User: A loop aspartate, close to a tryptophan and an acidic neighbour, marks this site on an ATPase from a Bacteroidota bacterium. The binder is a nanobody, numbered sequentially rather than by an antibody scheme.

Target: MGTIKQEHFIKAPAEDIYNALVNPFAIELWSGYPARMSEEEGSEFEIWEGDIAGRNLKFEKNRMIQQEWYFGEQEESSVVTIWLYKEKKGTRIKLEHTHVPDSEMEEMEKGWKRYYFDALKHYFEE

Starting nanobody: QVQLQESGGGLVQAGGSLRLSCAASGSISDLKSMGWYRQAPGKQRELVAVIRIFTIIYADSVKGRFTISRDNAKNTVYLQMDSLRPEDTAVYYCNARELYDAGVEYWGQGTQVTVSS

Structure prediction before any mutation:
Amino acid sequence: MGTIKQEHFIKAPAEDIYNALVNPFAIELWSGYPARMSEEEGSEFEIWEGDIAGRNLKFEKNRMIQQEWYFGEQEESSVVTIWLYKEKKGTRIKLEHTHVPDSEMEEMEKGWKRYYFDALKHYFEE
Amino acid sequence: QVQLQESGGGLVQAGGSLRLSCAASGSISDLKSMGWYRQAPGKQRELVAVIRIFTIIYADSVKGRFTISRDNAKNTVYLQMDSLRPEDTAVYYCNARELYDAGVEYWGQGTQVTVSS
């Protein structure tokens, strides 16, 4: 089991980025797929037709989101935490994703960069 | 416009192995997923294996025997099928889903896999 840590910067207000992570209509706009998501602790969510699926653990409005992510059907779950830090020209984003299977580390790291955060950057910085 | 071309099907004895390939061609775009479904005569098409952005899904009937892999530079997916059984006999179809457009899905024409006793 490993931990992924990444840092990204997006030229958008932290409030707008937070909304894009918890509002299913905004998620559909940047992901291209319908999403199930709510800003409610304990709620289950699905993005990209269940490729990302899990349960919301904790929210700090405009500052932090923490989720349990499911790996396949019955595999050990992992924890994703995304922190948003306001800066003058945008938002610094810190990602921590714990309990990632060692065999999945490289592809998960690429997936976060190429398909998750690059999609958000495209959505906001176009 | 993505076109899918399967290869690697054929006749094999039970306990043997085959490797299927599916190459995507046509318009250039990232794909959200690629994988295989299969359909035996008189049965509904069923999922075999699919590689998605973050996860890989296998049907329970093939777990531990089949391995899916992807070469993103070539937009090609491979299905290594080991310990084949007569029940694996089917037409295997390649499938792909467009990135950022849920309404767009592509199918290959299929390749026959026949496993004899």

How should I read the trials?

Expert: All structures and binding effects are computed, not measured, and may be mistaken. Each trial is compared with the baseline, the best design so far. Replaced residues are always the binder's, and their partners are the target's.

User: What does Asp30→Tyr + Arg52→Asp + Ile53→Phe + Phe54→Leu do?

Expert: Asp30 forms a salt bridge with target Arg114, and Arg52 with Asp51. Ile53 lies against Trp48 and Tyr115, while Phe54 nestles among residues including Trp48, Ile52 and Met108. Computed binding goes down sharply, and no reliable pose emerges. Putting an acid beside target Asp51 may contribute.

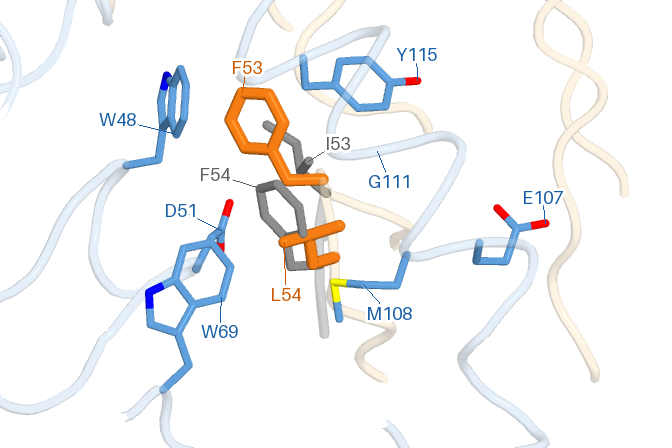
Phe54→Leu and Ile53→Phe near Trp48, Asp51 and Tyr115, with old side chains gray, new ones orange and target residues blue. In every panel, a dashed line is a polar contact in that particular model; the text goes by what most predictions agree on, which may be fewer bonds.

User: And Lys32→Phe + Ala102→Lys?

Expert: Lys32 rests on target Tyr33 and Trp48 and pairs with Glu49. Ala102 touches Tyr33 and bonds backbone to backbone with Gly32. The pair is expected to hurt. Its placement is uncertain, so contacts cannot explain why.

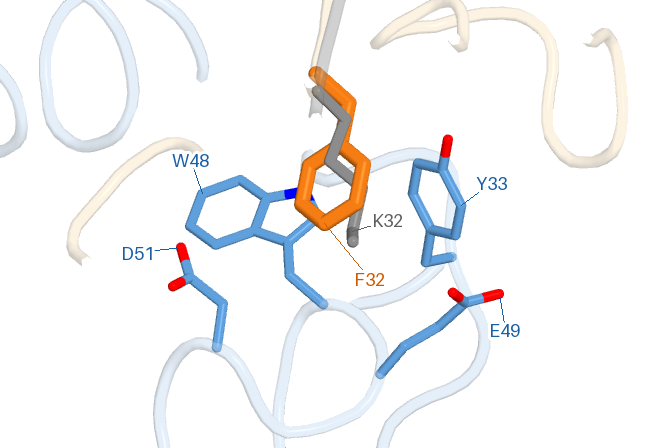
Lys32→Phe beside target Tyr33, Trp48 and Glu49.

User: What about Ser29→Asp + Ile53→Leu?

Expert: Ser29 has no lasting partner. Ile53, besides its packing, hydrogen-bonds through its backbone to target Asp51. Computed binding goes down, with no dependable structure to show which replacement is responsible.

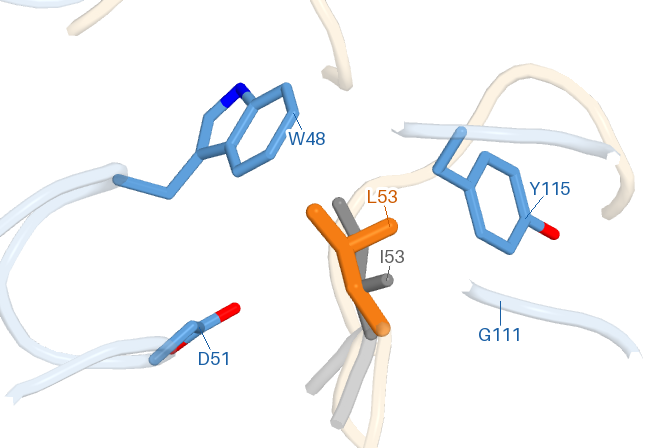
Ile53→Leu near target Trp48, Asp51 and Tyr115.

User: How does Arg52→Gly + Ala102→Arg fare?

Expert: Arg52 pairs with target Asp51, and Ala102 meets Gly32 and Tyr33. This is expected to hurt. The pose is unresolved, but glycine cannot supply the salt bridge, a plausible cost.

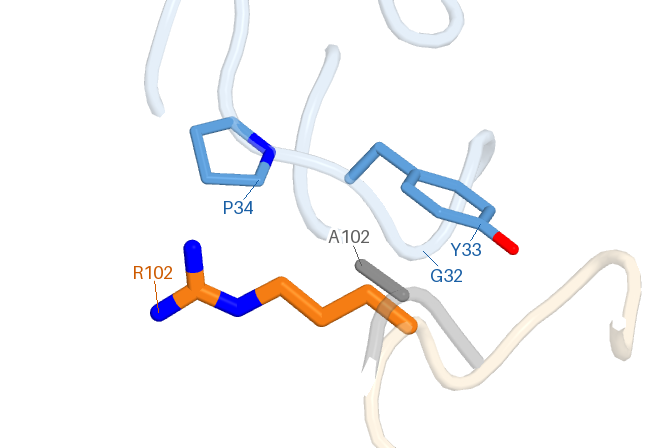
Ala102→Arg beside target Gly32, Tyr33 and Pro34.

User: What happens with Ser29→Asp + Lys32→Phe?

Expert: Ser29 is unengaged, while Lys32 contacts target Tyr33, Trp48 and Glu49. Computed binding goes up, and this becomes the baseline.

Asp29 forms a salt bridge with Lys110, leans on Arg114 and makes a backbone hydrogen bond to Tyr115. Phe32 lies against Tyr33, Trp48 and Asp51. Binder Arg70 gains a salt bridge to Glu107, though Phe54 loses touch with Trp69 and Trp112. An acid probably suits the basic helix, and a ring the aromatic patch. Both replacements fared poorly with other partners, so neither earns sole credit.

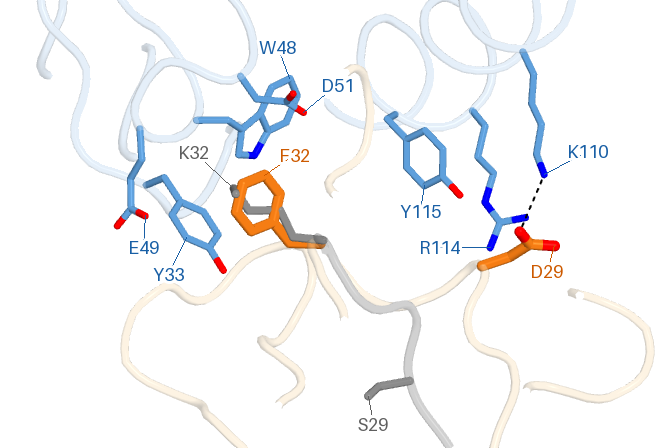
Lys32→Phe and Ser29→Asp with target Tyr33, Trp48, Lys110 and Arg114.

User: From there, what about Phe32→Ile + Glu98→Gln?

Expert: Phe32 covers target Tyr33, Trp48 and Asp51, and Glu98 has a backbone hydrogen bond to Tyr33. Computed binding goes down steeply. Gln98 keeps that bond, but Ile32 no longer reaches Asp51. Binder Asp29 loses its bonds to Lys110 and Tyr115, and Phe54 leaves Trp48. Despite some new contacts elsewhere, the smaller, branched side chain may seat the loops less well.

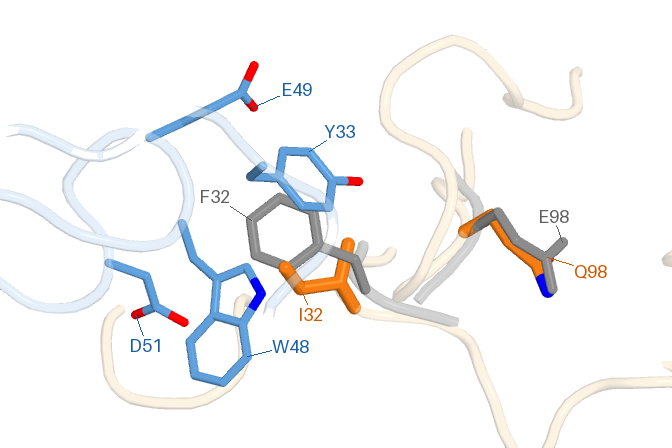
Phe32→Ile and Glu98→Gln near target Tyr33, Trp48 and Asp51.

User: And Asp30→Tyr + Phe32→Tyr + Arg52→Lys + Arg97→Met?

Expert: Asp30, Arg52 and Arg97 pair with target Arg114, Asp51 and Glu49 respectively, and Phe32 sits on the aromatic patch. The set is expected to hurt badly. No clear arrangement emerges, though removing the charges at 30 and 97 is a likely cost.

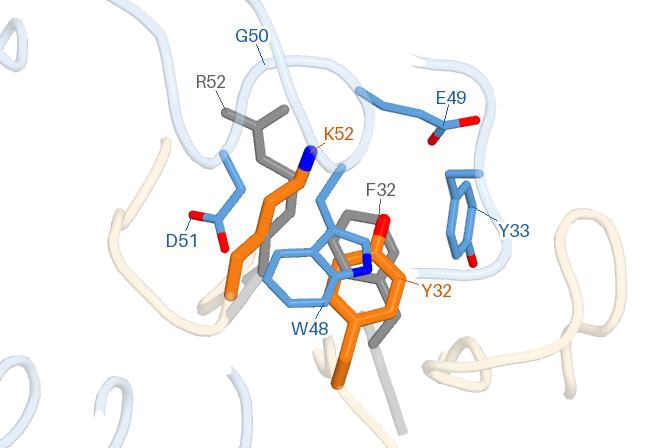
Phe32→Tyr and Arg52→Lys near target Tyr33, Trp48, Glu49 and Asp51.

User: What of Ile53→Val + Leu99→Val + Asp101→Asn + Ala102→Phe?

Expert: Ile53 and Leu99 both rest on target Tyr115. Asp101 only grazes Gly32 and Tyr33, which Ala102 contacts. Computed binding goes far down, leaving the pose in doubt. The shorter valines may fall short of Tyr115.

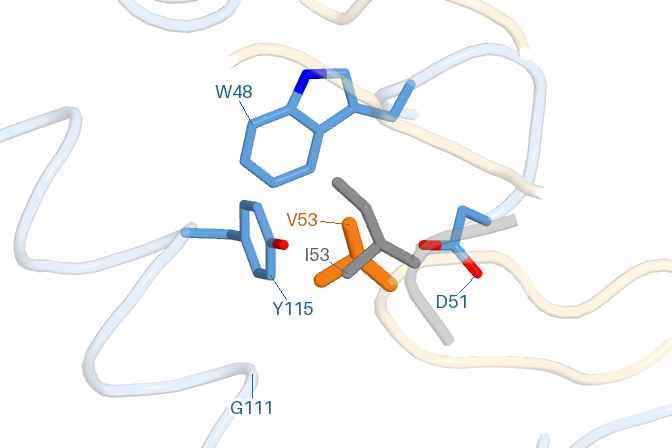
Ile53→Val near target Trp48 and Tyr115.

User: How about Asp29→Asn + Ile53→Lys + Asp101→Leu + Ala102→Glu?

Expert: Asp29 pairs with target Lys110, Ile53 lies against Trp48 and Tyr115, and Asp101 and Ala102 border Gly32 and Tyr33. These are expected to hurt greatly. Without a trustworthy model, I can only suspect the lost acid at 29 and the charge placed among aromatic rings.

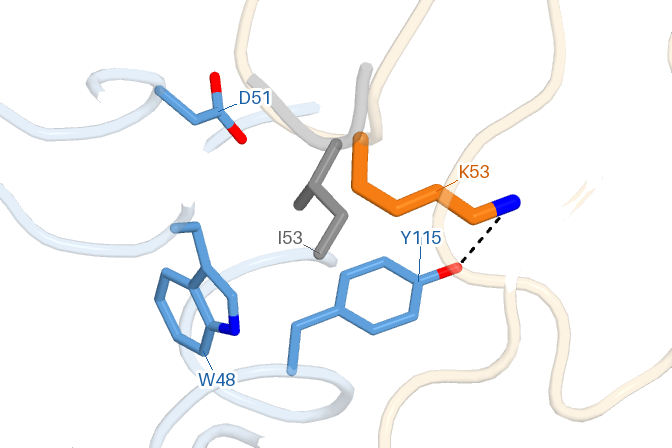
Ile53→Lys near target Trp48, Asp51 and Tyr115.

User: What comes of Phe32→Trp + Arg52→His + Phe54→Val + Arg97→Ile?

Expert: Both phenylalanines touch target Trp48, and the arginines pair with Asp51 and Glu49. Computed binding goes down heavily, and the nanobody finds no settled position. Giving up salt bridges while shrinking Phe54 could account for it.

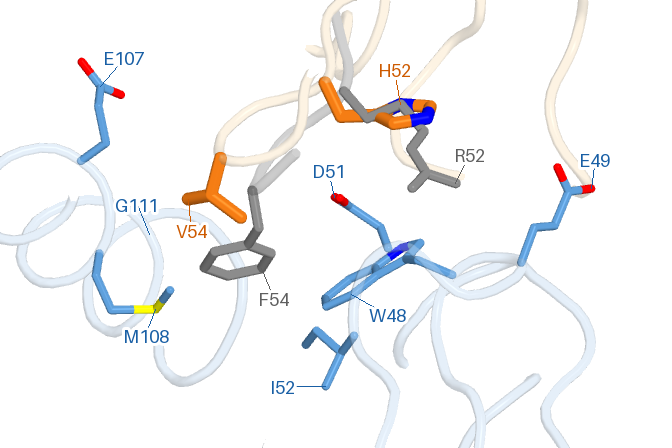
Phe54→Val and Arg52→His, laid onto the earlier design's pose, near target Trp48, Asp51 and Met108.

User: And Arg52→Tyr + Arg97→Glu + Leu99→Met + Ala102→Ser?

Expert: The arginines engage target Asp51 and Glu49, Leu99 meets Tyr115, and Ala102 meets Gly32 and Tyr33. A large drop in computed binding follows. The geometry is uncertain, but Glu97 could repel Glu49.

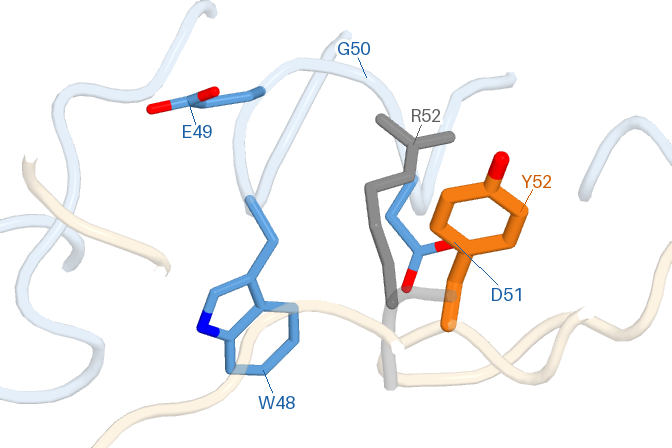
Arg52→Tyr beside target Glu49 and Asp51.

User: What does Phe32→Tyr + Ile53→Arg do?

Expert: Both original residues press on target Trp48, with Phe32 also on Tyr33 and Ile53 on Tyr115. This is expected to hurt considerably, and no convincing complex forms. Arginine may sit poorly in a nonpolar spot near target Arg114.

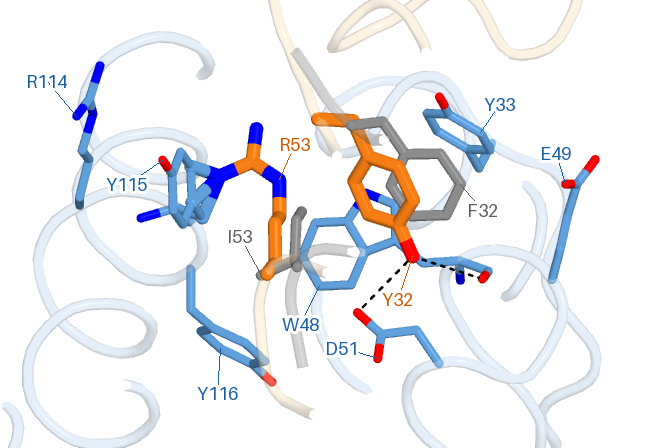
Ile53→Arg and Phe32→Tyr among target Tyr33, Trp48, Arg114 and Tyr115.

User: What about Phe54→Thr + Arg97→Gln?

Expert: Phe54 fills the space between target Trp48, Ile52, Met108 and Gly111, and Arg97 pairs with Glu49. Computed binding goes down a long way, with no firm pose. Threonine probably leaves that space underfilled, and glutamine lacks the charge.

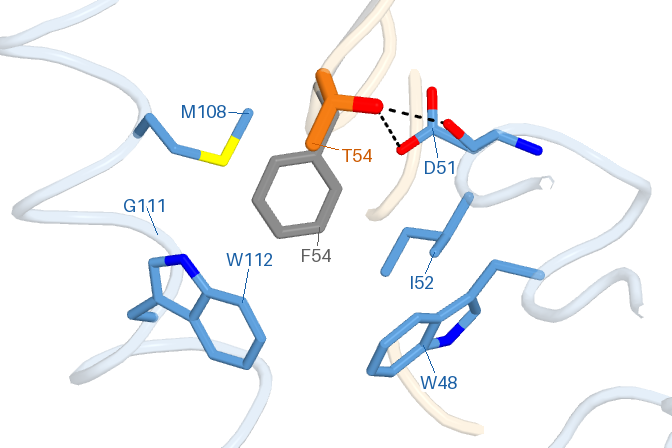
Phe54→Thr among target Trp48, Ile52, Met108 and Gly111.

User: And Asp29→Ser + Phe32→Tyr + Thr55→Ile + Ala102→Leu?

Expert: Asp29 pairs with target Lys110, Phe32 and Ala102 touch Tyr33, and Thr55 hydrogen-bonds to Asp51 through both backbone and side chain. The combination is expected to hurt severely. Its contacts cannot be read reliably, though isoleucine has no hydroxyl to offer Asp51.

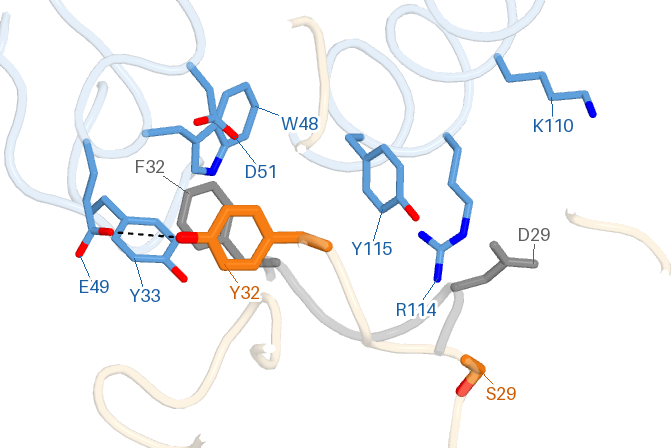
Phe32→Tyr and Asp29→Ser near target Tyr33, Trp48 and Lys110.

User: What about Asp29→Ser + Phe32→Tyr + Asp101→Gln + Ala102→Leu?

Expert: Here Thr55 stays, and the replacement falls on Asp101, which merely brushes target Gly32 and Tyr33. Computed binding again goes down sharply, without a credible pose. That suggests the shared replacements are costly even with Thr55 intact.

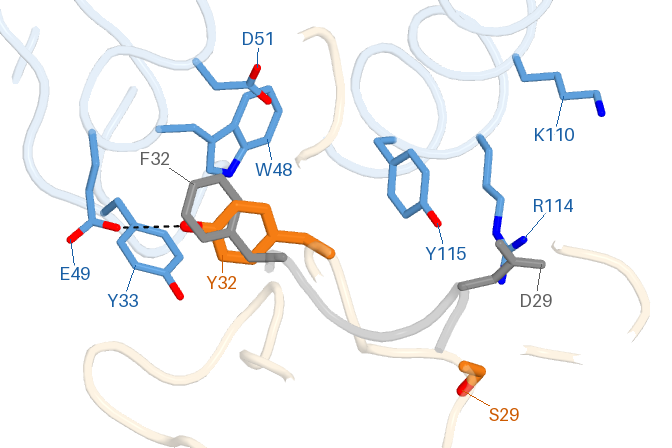
Phe32→Tyr and Asp29→Ser with target Tyr33, Trp48, Lys110 and Arg114.

User: How does Leu31→Phe + Ile53→Leu + Glu98→Asp + Ala102→Lys fare?

Expert: Leu31 has no steady partner, Ile53 contacts target Trp48, Asp51 and Tyr115, Glu98 bonds to Tyr33, and Ala102 meets Gly32 and Tyr33. Together the replacements are expected to help, and they are carried into the baseline.

Phe31 stays unengaged, Leu53 keeps the same partners, and Asp98 hardly reaches Tyr33. Lys102 lies on Tyr33 and hydrogen-bonds to Gly32's backbone. Elsewhere, binder Phe54 gains a backbone bond with Met108, binder Ile51 meets Glu107, and Phe32 trades Asp51 for Glu49, while Arg52 and Tyr100 each lose a contact. The gain may come from a subtle reseating against the helix. Leu53 and Lys102 both appeared in unfavorable trials, so context seems to matter.

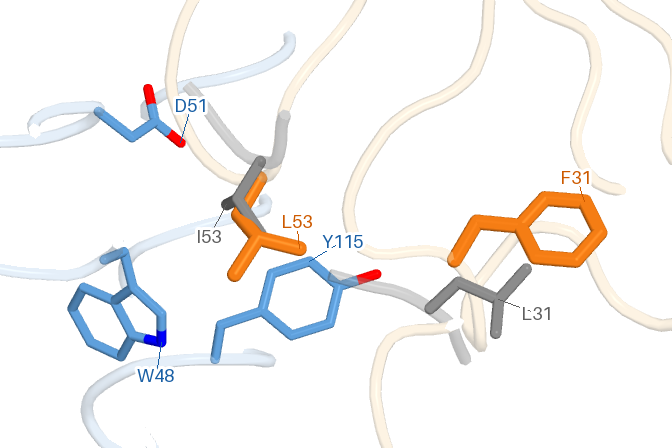
Ile53→Leu and Leu31→Phe, with target Trp48, Asp51 and Tyr115.

User: What happens with Phe32→Glu + Arg52→Ser + Leu53→Trp + Ile56→Leu?

Expert: Phe32 touches target Tyr33, Trp48 and Glu49, Arg52 pairs with Asp51, Leu53 rests on Trp48 and Tyr115, and Ile56 meets Glu104 and Glu107. Computed binding goes down drastically, and the docking is uncertain. Glu32 may repel Glu49, and tryptophan may be too bulky.

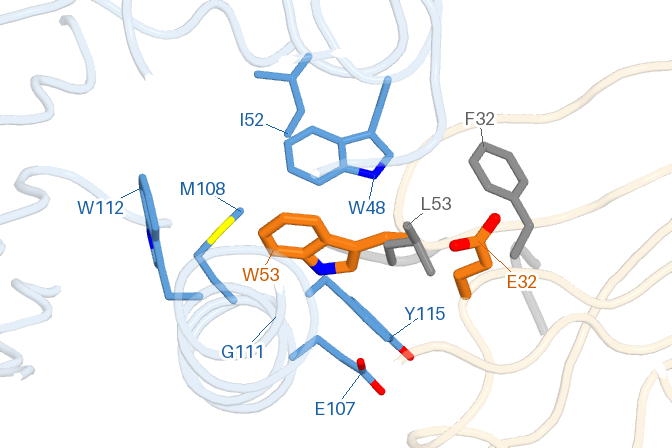
Leu53→Trp and Phe32→Glu, with target Trp48, Met108 and Tyr115.

User: And Asp29→Gln + Ile51→Arg + Arg52→Tyr + Leu53→Asn?

Expert: Asp29 pairs with target Lys110 and Arg114, binder Ile51 touches Glu107, Arg52 pairs with Asp51, and Leu53 lies on Trp48 and Tyr115. This is expected to hurt. Gln29 has no stable partner, Tyr52 touches Asp51 without a salt bridge, Asn53 loses Trp48, and Phe54 loses its bond to Met108. These losses apparently outweigh Arg51's new salt bridge to Glu104.

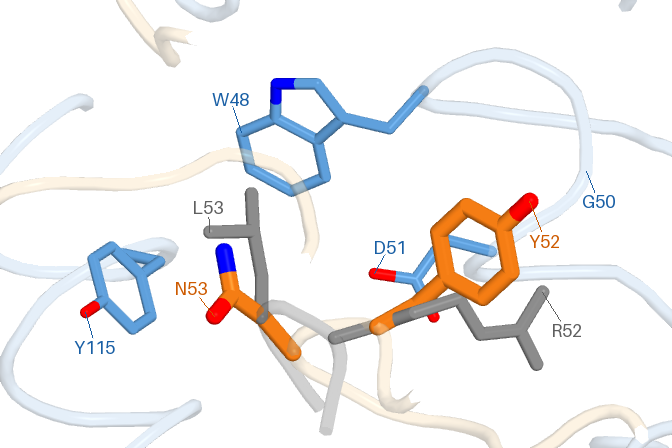
Leu53→Asn and Arg52→Tyr near target Trp48, Asp51 and Tyr115.

User: Which design is best overall, and what does this target want?

Expert: The best carries Ser29→Asp + Leu31→Phe + Lys32→Phe + Ile53→Leu + Glu98→Asp + Ala102→Lys. Its computed binding is far above the start's, with moderate confidence in the interface.

Final nanobody: QVQLQESGGGLVQAGGSLRLSCAASGSIDDFFSMGWYRQAPGKQRELVAVIRLFTIIYADSVKGRFTISRDNAKNTVYLQMDSLRPEDTAVYYCNARDLYDKGVEYWGQGTQVTVSS

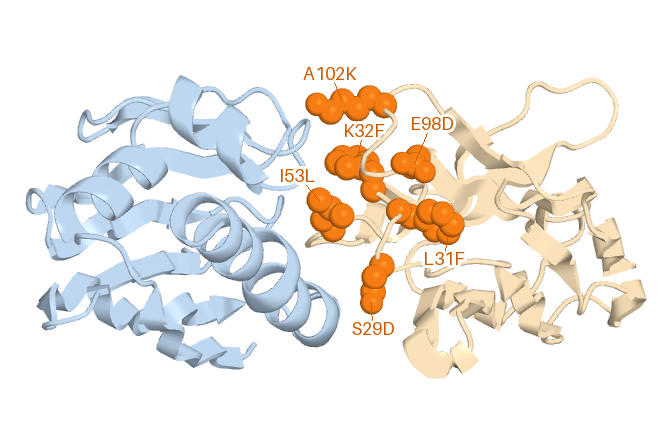
The final complex, with the target pale blue, the binder pale orange and side chains that differ from the start as orange spheres.

The predictions favor surrounding target Asp51 with binder Arg52, the Thr55 hydroxyl and the backbone of residues 53 to 55. They favor Phe54 between Trp48 and the helix at Met108, Phe32 against Tyr33 and Trp48, and medium-sized nonpolar side chains at 53 and 99 against Tyr115. Complementary charges flank this core: binder Asp29 faces Lys110 and Arg114, Arg97 faces Glu49, and Arg70 faces Glu107.

They disfavor shrinking Phe54, putting polar or charged groups at 53, and removing the charges at 29, 52 or 97. Even tyrosine at 32 appears only in unfavorable designs. Since every trial combines replacements, these preferences are inferences, and combinations are best judged whole.